# Side-chain edits in a minibinder against PilZ

The starting design is an 84-residue minibinder modelled against the pilus protein PilZ from Novosphingobium.

Starting design: SIIMILKKIIKIQKKLIKKTKKLVKKNKKNPKIKKILFKILKRQRAALDMLEELLAEQMPGDDVAFEYDYDDFSYNEINDFLAQ

Target: MYAGNPGDRLSGRHEVLLSARCRKSPWKVFDVEIGNLGAGGCSILRSRESFAQGEEVTLRFAHLKPRKARVRWVREGAVGIEFVHALAPATITDLNARYGLSMALPQHPA

The binder's second helix runs from target W27 across strands bearing R21, R23 and R60. A long binder loop follows target K65 and P66, and the third helix meets target V29, D31 and R48. All structures and outcomes here are computed rather than measured, so real binding may differ.

Each mutant is compared with the parent, the best design up to that point. Edits always name binder residues.

## 1. A47I and A65E

Do A47I and A65E together weaken predicted binding? No, they strengthen it, and this mutant becomes the parent.

Neither alanine has a steady partner. On helix 2, I47 now lies against target W27, and binder M50 gains contact with target P26 and W27. In the loop, E65 meets target H63 and forms a salt bridge with target R98. Either the nonpolar packing or the charge pair could help, but their effects cannot be separated here.

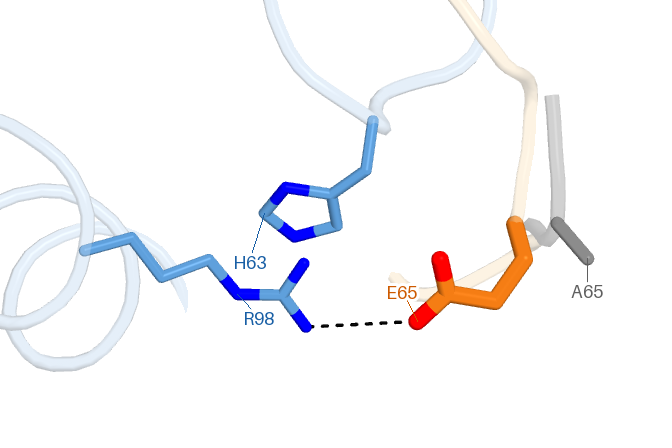
A65E beside target H63 and R98, with the old side chain gray, the new one orange and target residues blue. Only one of the repeated predictions is pictured each time, with dashes for its possible hydrogen bonds; the description keeps to bonds found in a majority of the models.

## 2. E53H

Is the E53H mutant expected to bind less well than the parent? Yes, less well, so the parent stays.

On helix 2, E53 pairs with target R23 and rests against target T58 and P66. Histidine keeps only the proline contact, while binder D49 shifts its salt bridge from target R21 to R23. Losing an acid beside this arginine-rich surface is a likely cause.

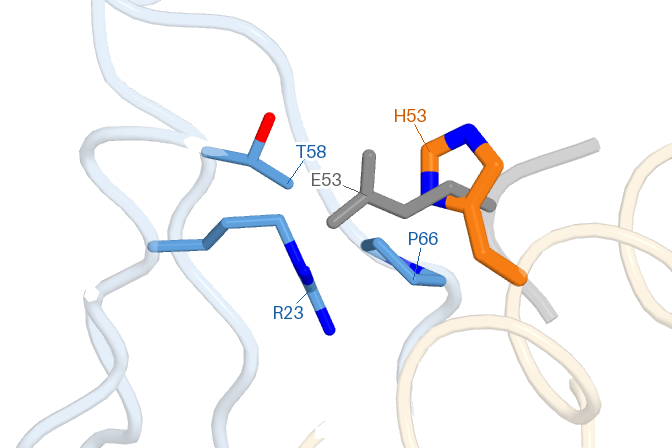
E53H with target R23, T58 and P66.

## 3. N76Y

Does N76Y improve the modelled grip on PilZ? No, it stays roughly where it was, and the edit is dropped.

On helix 3, both asparagine and tyrosine touch target D31 and R48 and hydrogen bond with that aspartate. The larger ring seems to fit without adding much.

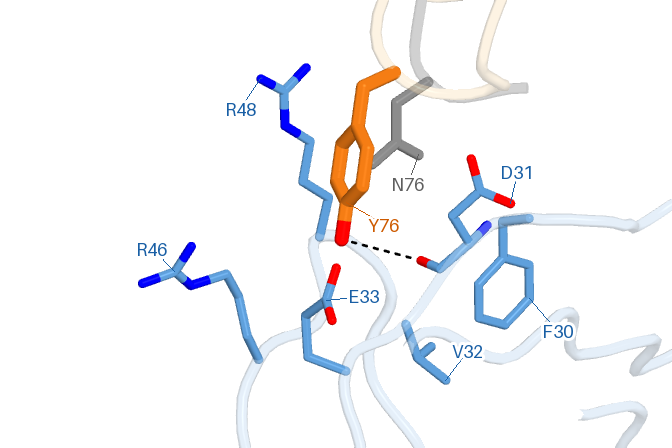
N76Y among target F30, D31, V32 and R48.

## 4. D49F

Does D49F make this a weaker binder in the prediction? It makes a stronger one, in fact, and is carried forward.

In the parent, D49 on helix 2 forms salt bridges with target R21 and R60. Phenylalanine gives these up and nestles among target R21, R23, V29, T58 and R60. Arginine offers a hydrocarbon stem and a flat charged tip, both good partners for an aromatic ring. This broader packing apparently outweighs the lost charge pairs.

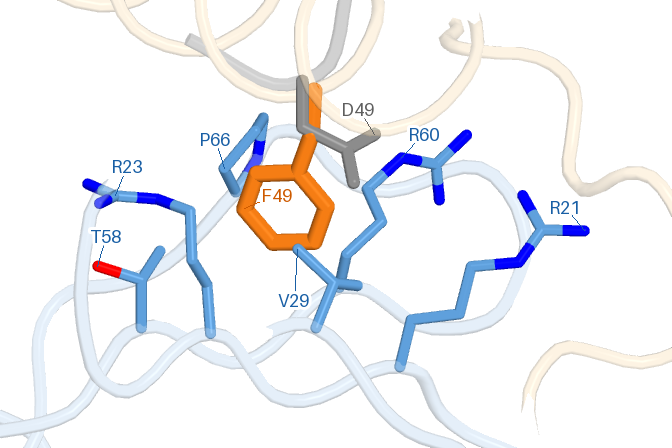
D49F among target R21, R23, V29, T58 and R60.

## 5. R43N

Is the R43N mutant predicted to bind less well than the parent? No, about as well, and the parent is kept.

Arginine and asparagine both lean on target W27 from helix 2. This suggests that the contact needs neither the length nor the positive charge of arginine.

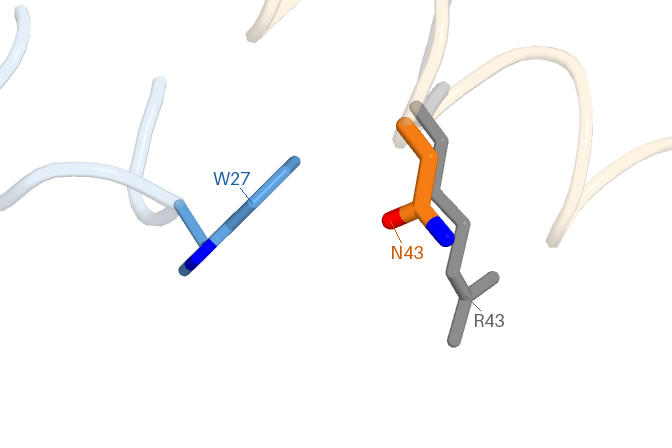
R43N beside target W27.

## 6. R43E

Should we expect R43E to make the binder stick better? No, predicted binding gets worse, so R43 remains.

Glutamate still touches target W27, though binder N76 loses a hydrogen bond to the backbone of target D31. Since neutral asparagine is tolerated at position 43, negative charge may be the difficulty, but the local contacts do not show why.

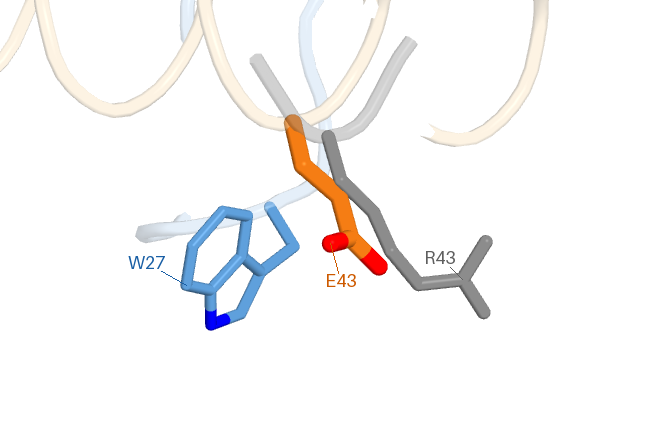
R43E beside target W27.

## 7. A46G

Does A46G weaken computed binding? Yes, by a large margin, and it is discarded.

A46 on helix 2 sits against target W27, whereas glycine only grazes target P26 and W27. Binder E65 also loses its contacts with target H63 and R98. Glycine removes the methyl group and tends to loosen helices, and either effect could contribute.

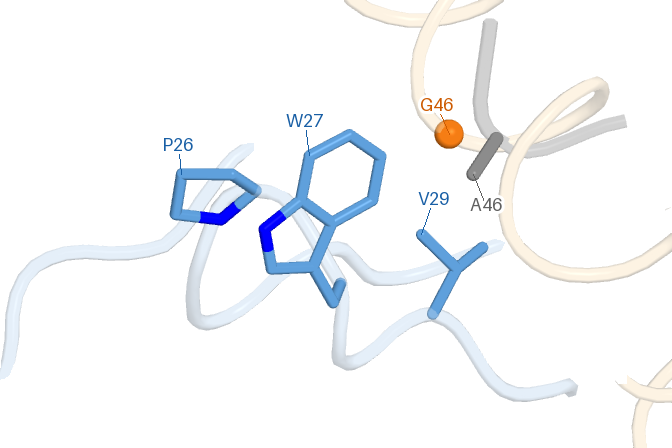
A46G near target P26, W27 and V29.

## 8. Y68G

Does the Y68G mutant bind less well in the model? No, about equally well, and the parent is unchanged.

In the binder loop, Y68 lies against target R21, R60, F61 and A62, while glycine hardly reaches even R60. Binder Y70 gains contact with target R21, which may partly compensate. A side chain with many neighbours is not necessarily essential.

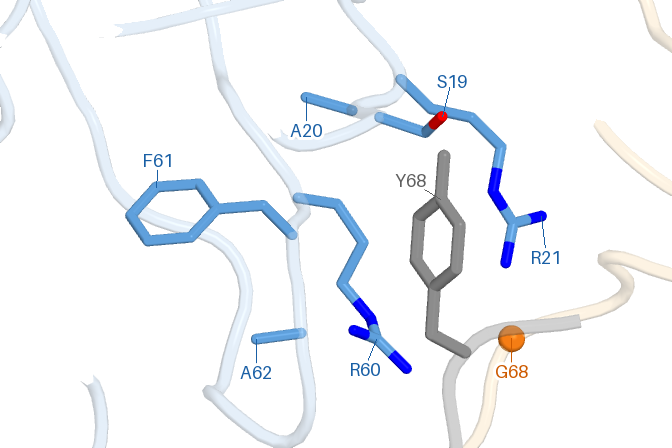
Y68G with target S19, A20, R21, R60, F61 and A62.

## 9. K42M

Is K42M predicted to tighten binding? No, binding stays about level, so K42 is retained.

This helix 2 lysine only brushes target W27, and methionine only brushes target V29. The position seems too peripheral for the swap to matter.

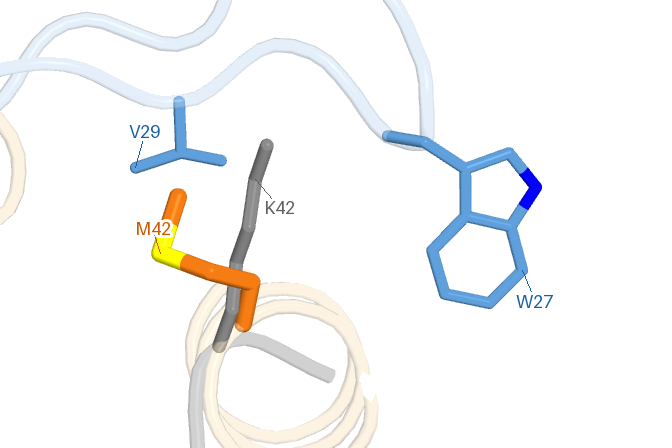
K42M near target W27 and V29.

## 10. F49E and E65Y

Do F49E and E65Y together give a weaker predicted binder? Yes, a weaker one, and neither is kept.

On helix 2, E49 restores salt bridges to target R21 and R60 but lacks the ring's packing against target R23 and T58. In the loop, Y65 finds no steady partner, giving up target H63 and R98. Both losses plausibly matter, and neither can take the blame alone.

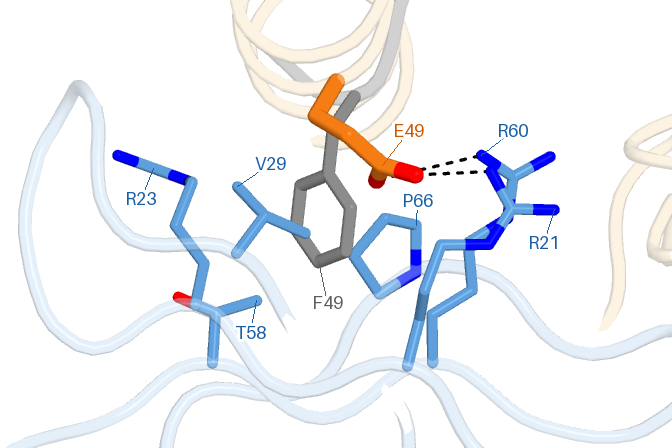
F49E among target R21, R23, V29, T58 and R60.

## 11. D80T

Is the D80T mutant expected to hold the target less well? No, about as well, and the parent stands.

D80 on helix 3 forms a salt bridge with target R48, which threonine scarcely reaches. That charge pair appears to contribute little, as often happens where water competes for the charges.

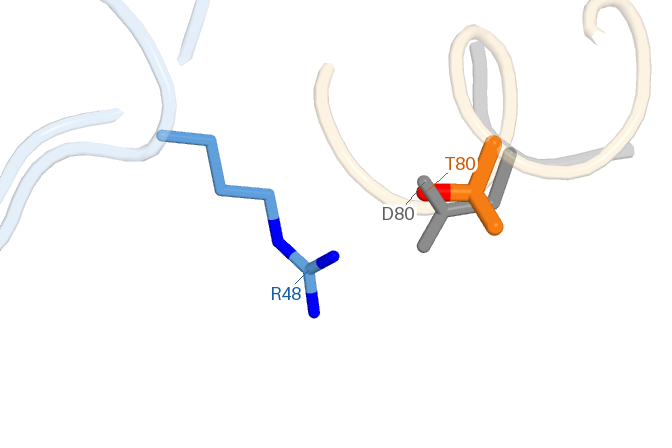
D80T beside target R48.

## 12. Y70D

Does Y70D make the binder stick better in the model? Yes, predicted binding improves, and this mutant becomes the parent.

Y70 in the binder loop only skims target S19 and R21, and aspartate has no steady target contact. Elsewhere, binder D62 gains contact with target L64. The contacts do not clearly explain the gain, although longer-range attraction to the target's basic surface is possible.

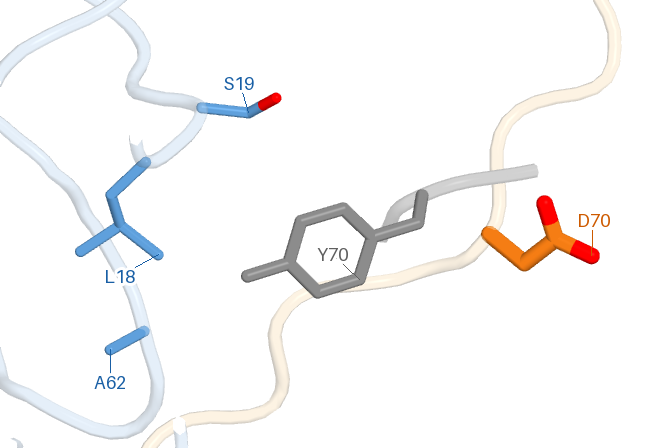
Y70D near target L18, S19 and A62.

## 13. A46G

With binder D70 in place, does A46G weaken predicted binding? Yes, it gives a weaker binder, so alanine stays.

Glycine again trades alanine's packing against target W27 for a faint touch on target P26 and W27. Binder D62 also loses target L64. A setback in two different parents supports a role for this small helix 2 side chain.

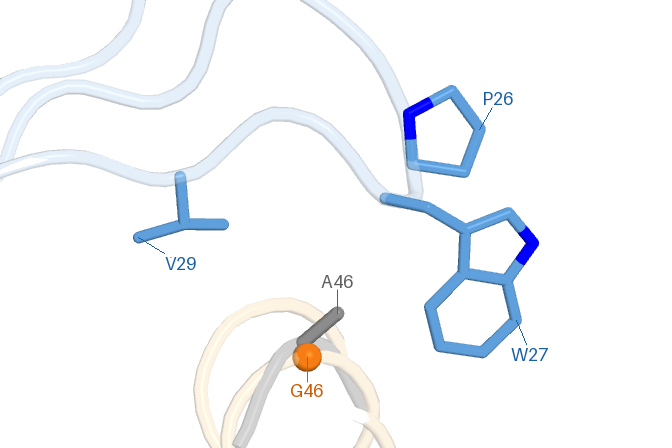
A46G with target P26, W27 and V29.

## 14. A46V and F49Q

Is the mutant carrying A46V and F49Q computed to bind less well? Yes, less well, and both edits are dropped.

On helix 2, V46 keeps target W27 and adds target V29, but Q49 retains only target R23 from the ring's broad patch. Binder Y68 also loses its packing against target R21 and its hydrogen bond to target A20. Removing the ring is a plausible cause, though valine's poorer fit to helices could contribute.

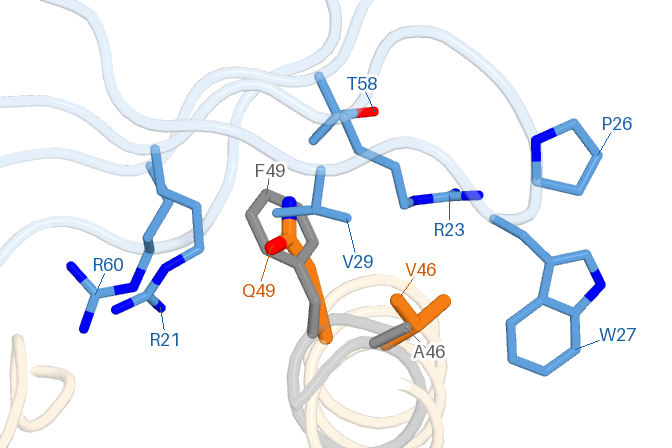
A46V and F49Q with target R21, R23, W27, V29 and R60.

## 15. F49W and M59D

Do F49W and M59D together improve predicted binding? No, they worsen it, and the parent is kept.

W49 keeps phenylalanine's partners and adds target P66. However, its helix 2 neighbours I47, M50 and E53 lose contact with target W27, R23 and T58, respectively. In the loop, D59 loses the backbone hydrogen bond that M59 makes to target K65. The bulkier ring may displace the helix, or the loop edit may be responsible, or both.

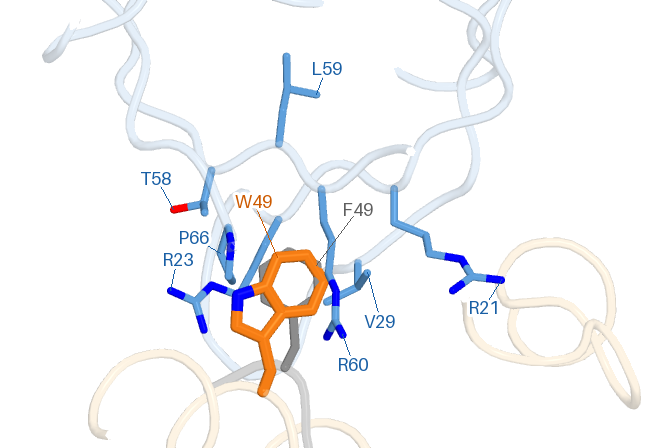
F49W among target R21, R23, V29, T58, R60 and P66.

## 16. M50F

Does M50F make this a weaker binder in the prediction? No, just a roughly equivalent one, and M50 stays.

M50 on helix 2 touches target R23, P26 and W27, whereas phenylalanine makes no steady contact. Binder E57 also loses its salt bridge to target K68. The contacts do not explain why these losses cost so little.

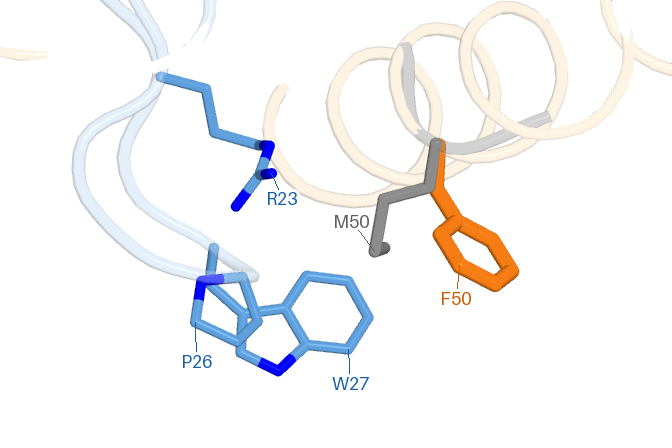
M50F near target R23, P26 and W27.

## What PilZ wants from a binder

The best design is mutant 12, which carries A47I, D49F, A65E and Y70D. It is predicted to bind far better than the start, and its interface is modelled with confidence.

Final design: SIIMILKKIIKIQKKLIKKTKKLVKKNKKNPKIKKILFKILKRQRAILFMLEELLAEQMPGDDVEFEYDDDDFSYNEINDFLAQ

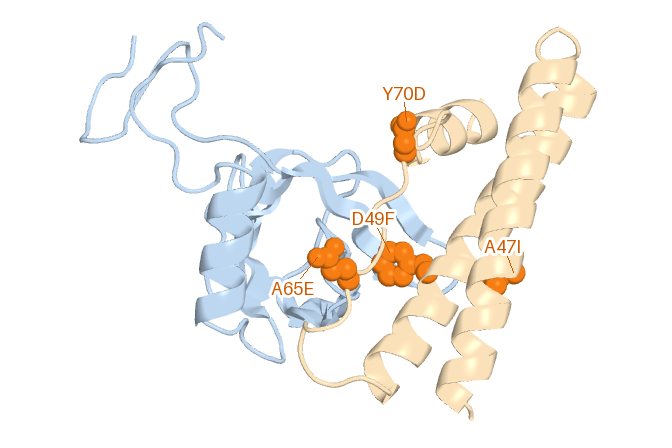
The final complex, with the target pale blue, the binder pale orange and side chains that differ from the start as orange spheres.

The predictions favor a binder whose second helix fits closely against target W27 and the neighbouring arginines. On that helix, they prefer alanine at 46, phenylalanine at 49 to lie among target R21, R23 and R60, and glutamate at 53 to pair with target R23. Binder I47 and E65 are favored together, supplying a nonpolar contact with target W27 and an acid for target R98. Aspartate is preferred to tyrosine at binder position 70.

Binder positions 42, 50, 68, 76 and 80 each tolerate the one replacement tried, and 43 accepts asparagine. In the binder, the predictions argue against glycine at 46, glutamate at 43 and histidine at 53. They also discourage replacing F49 with glutamate, glutamine or tryptophan, though less certainly, since each of those comes with a second edit.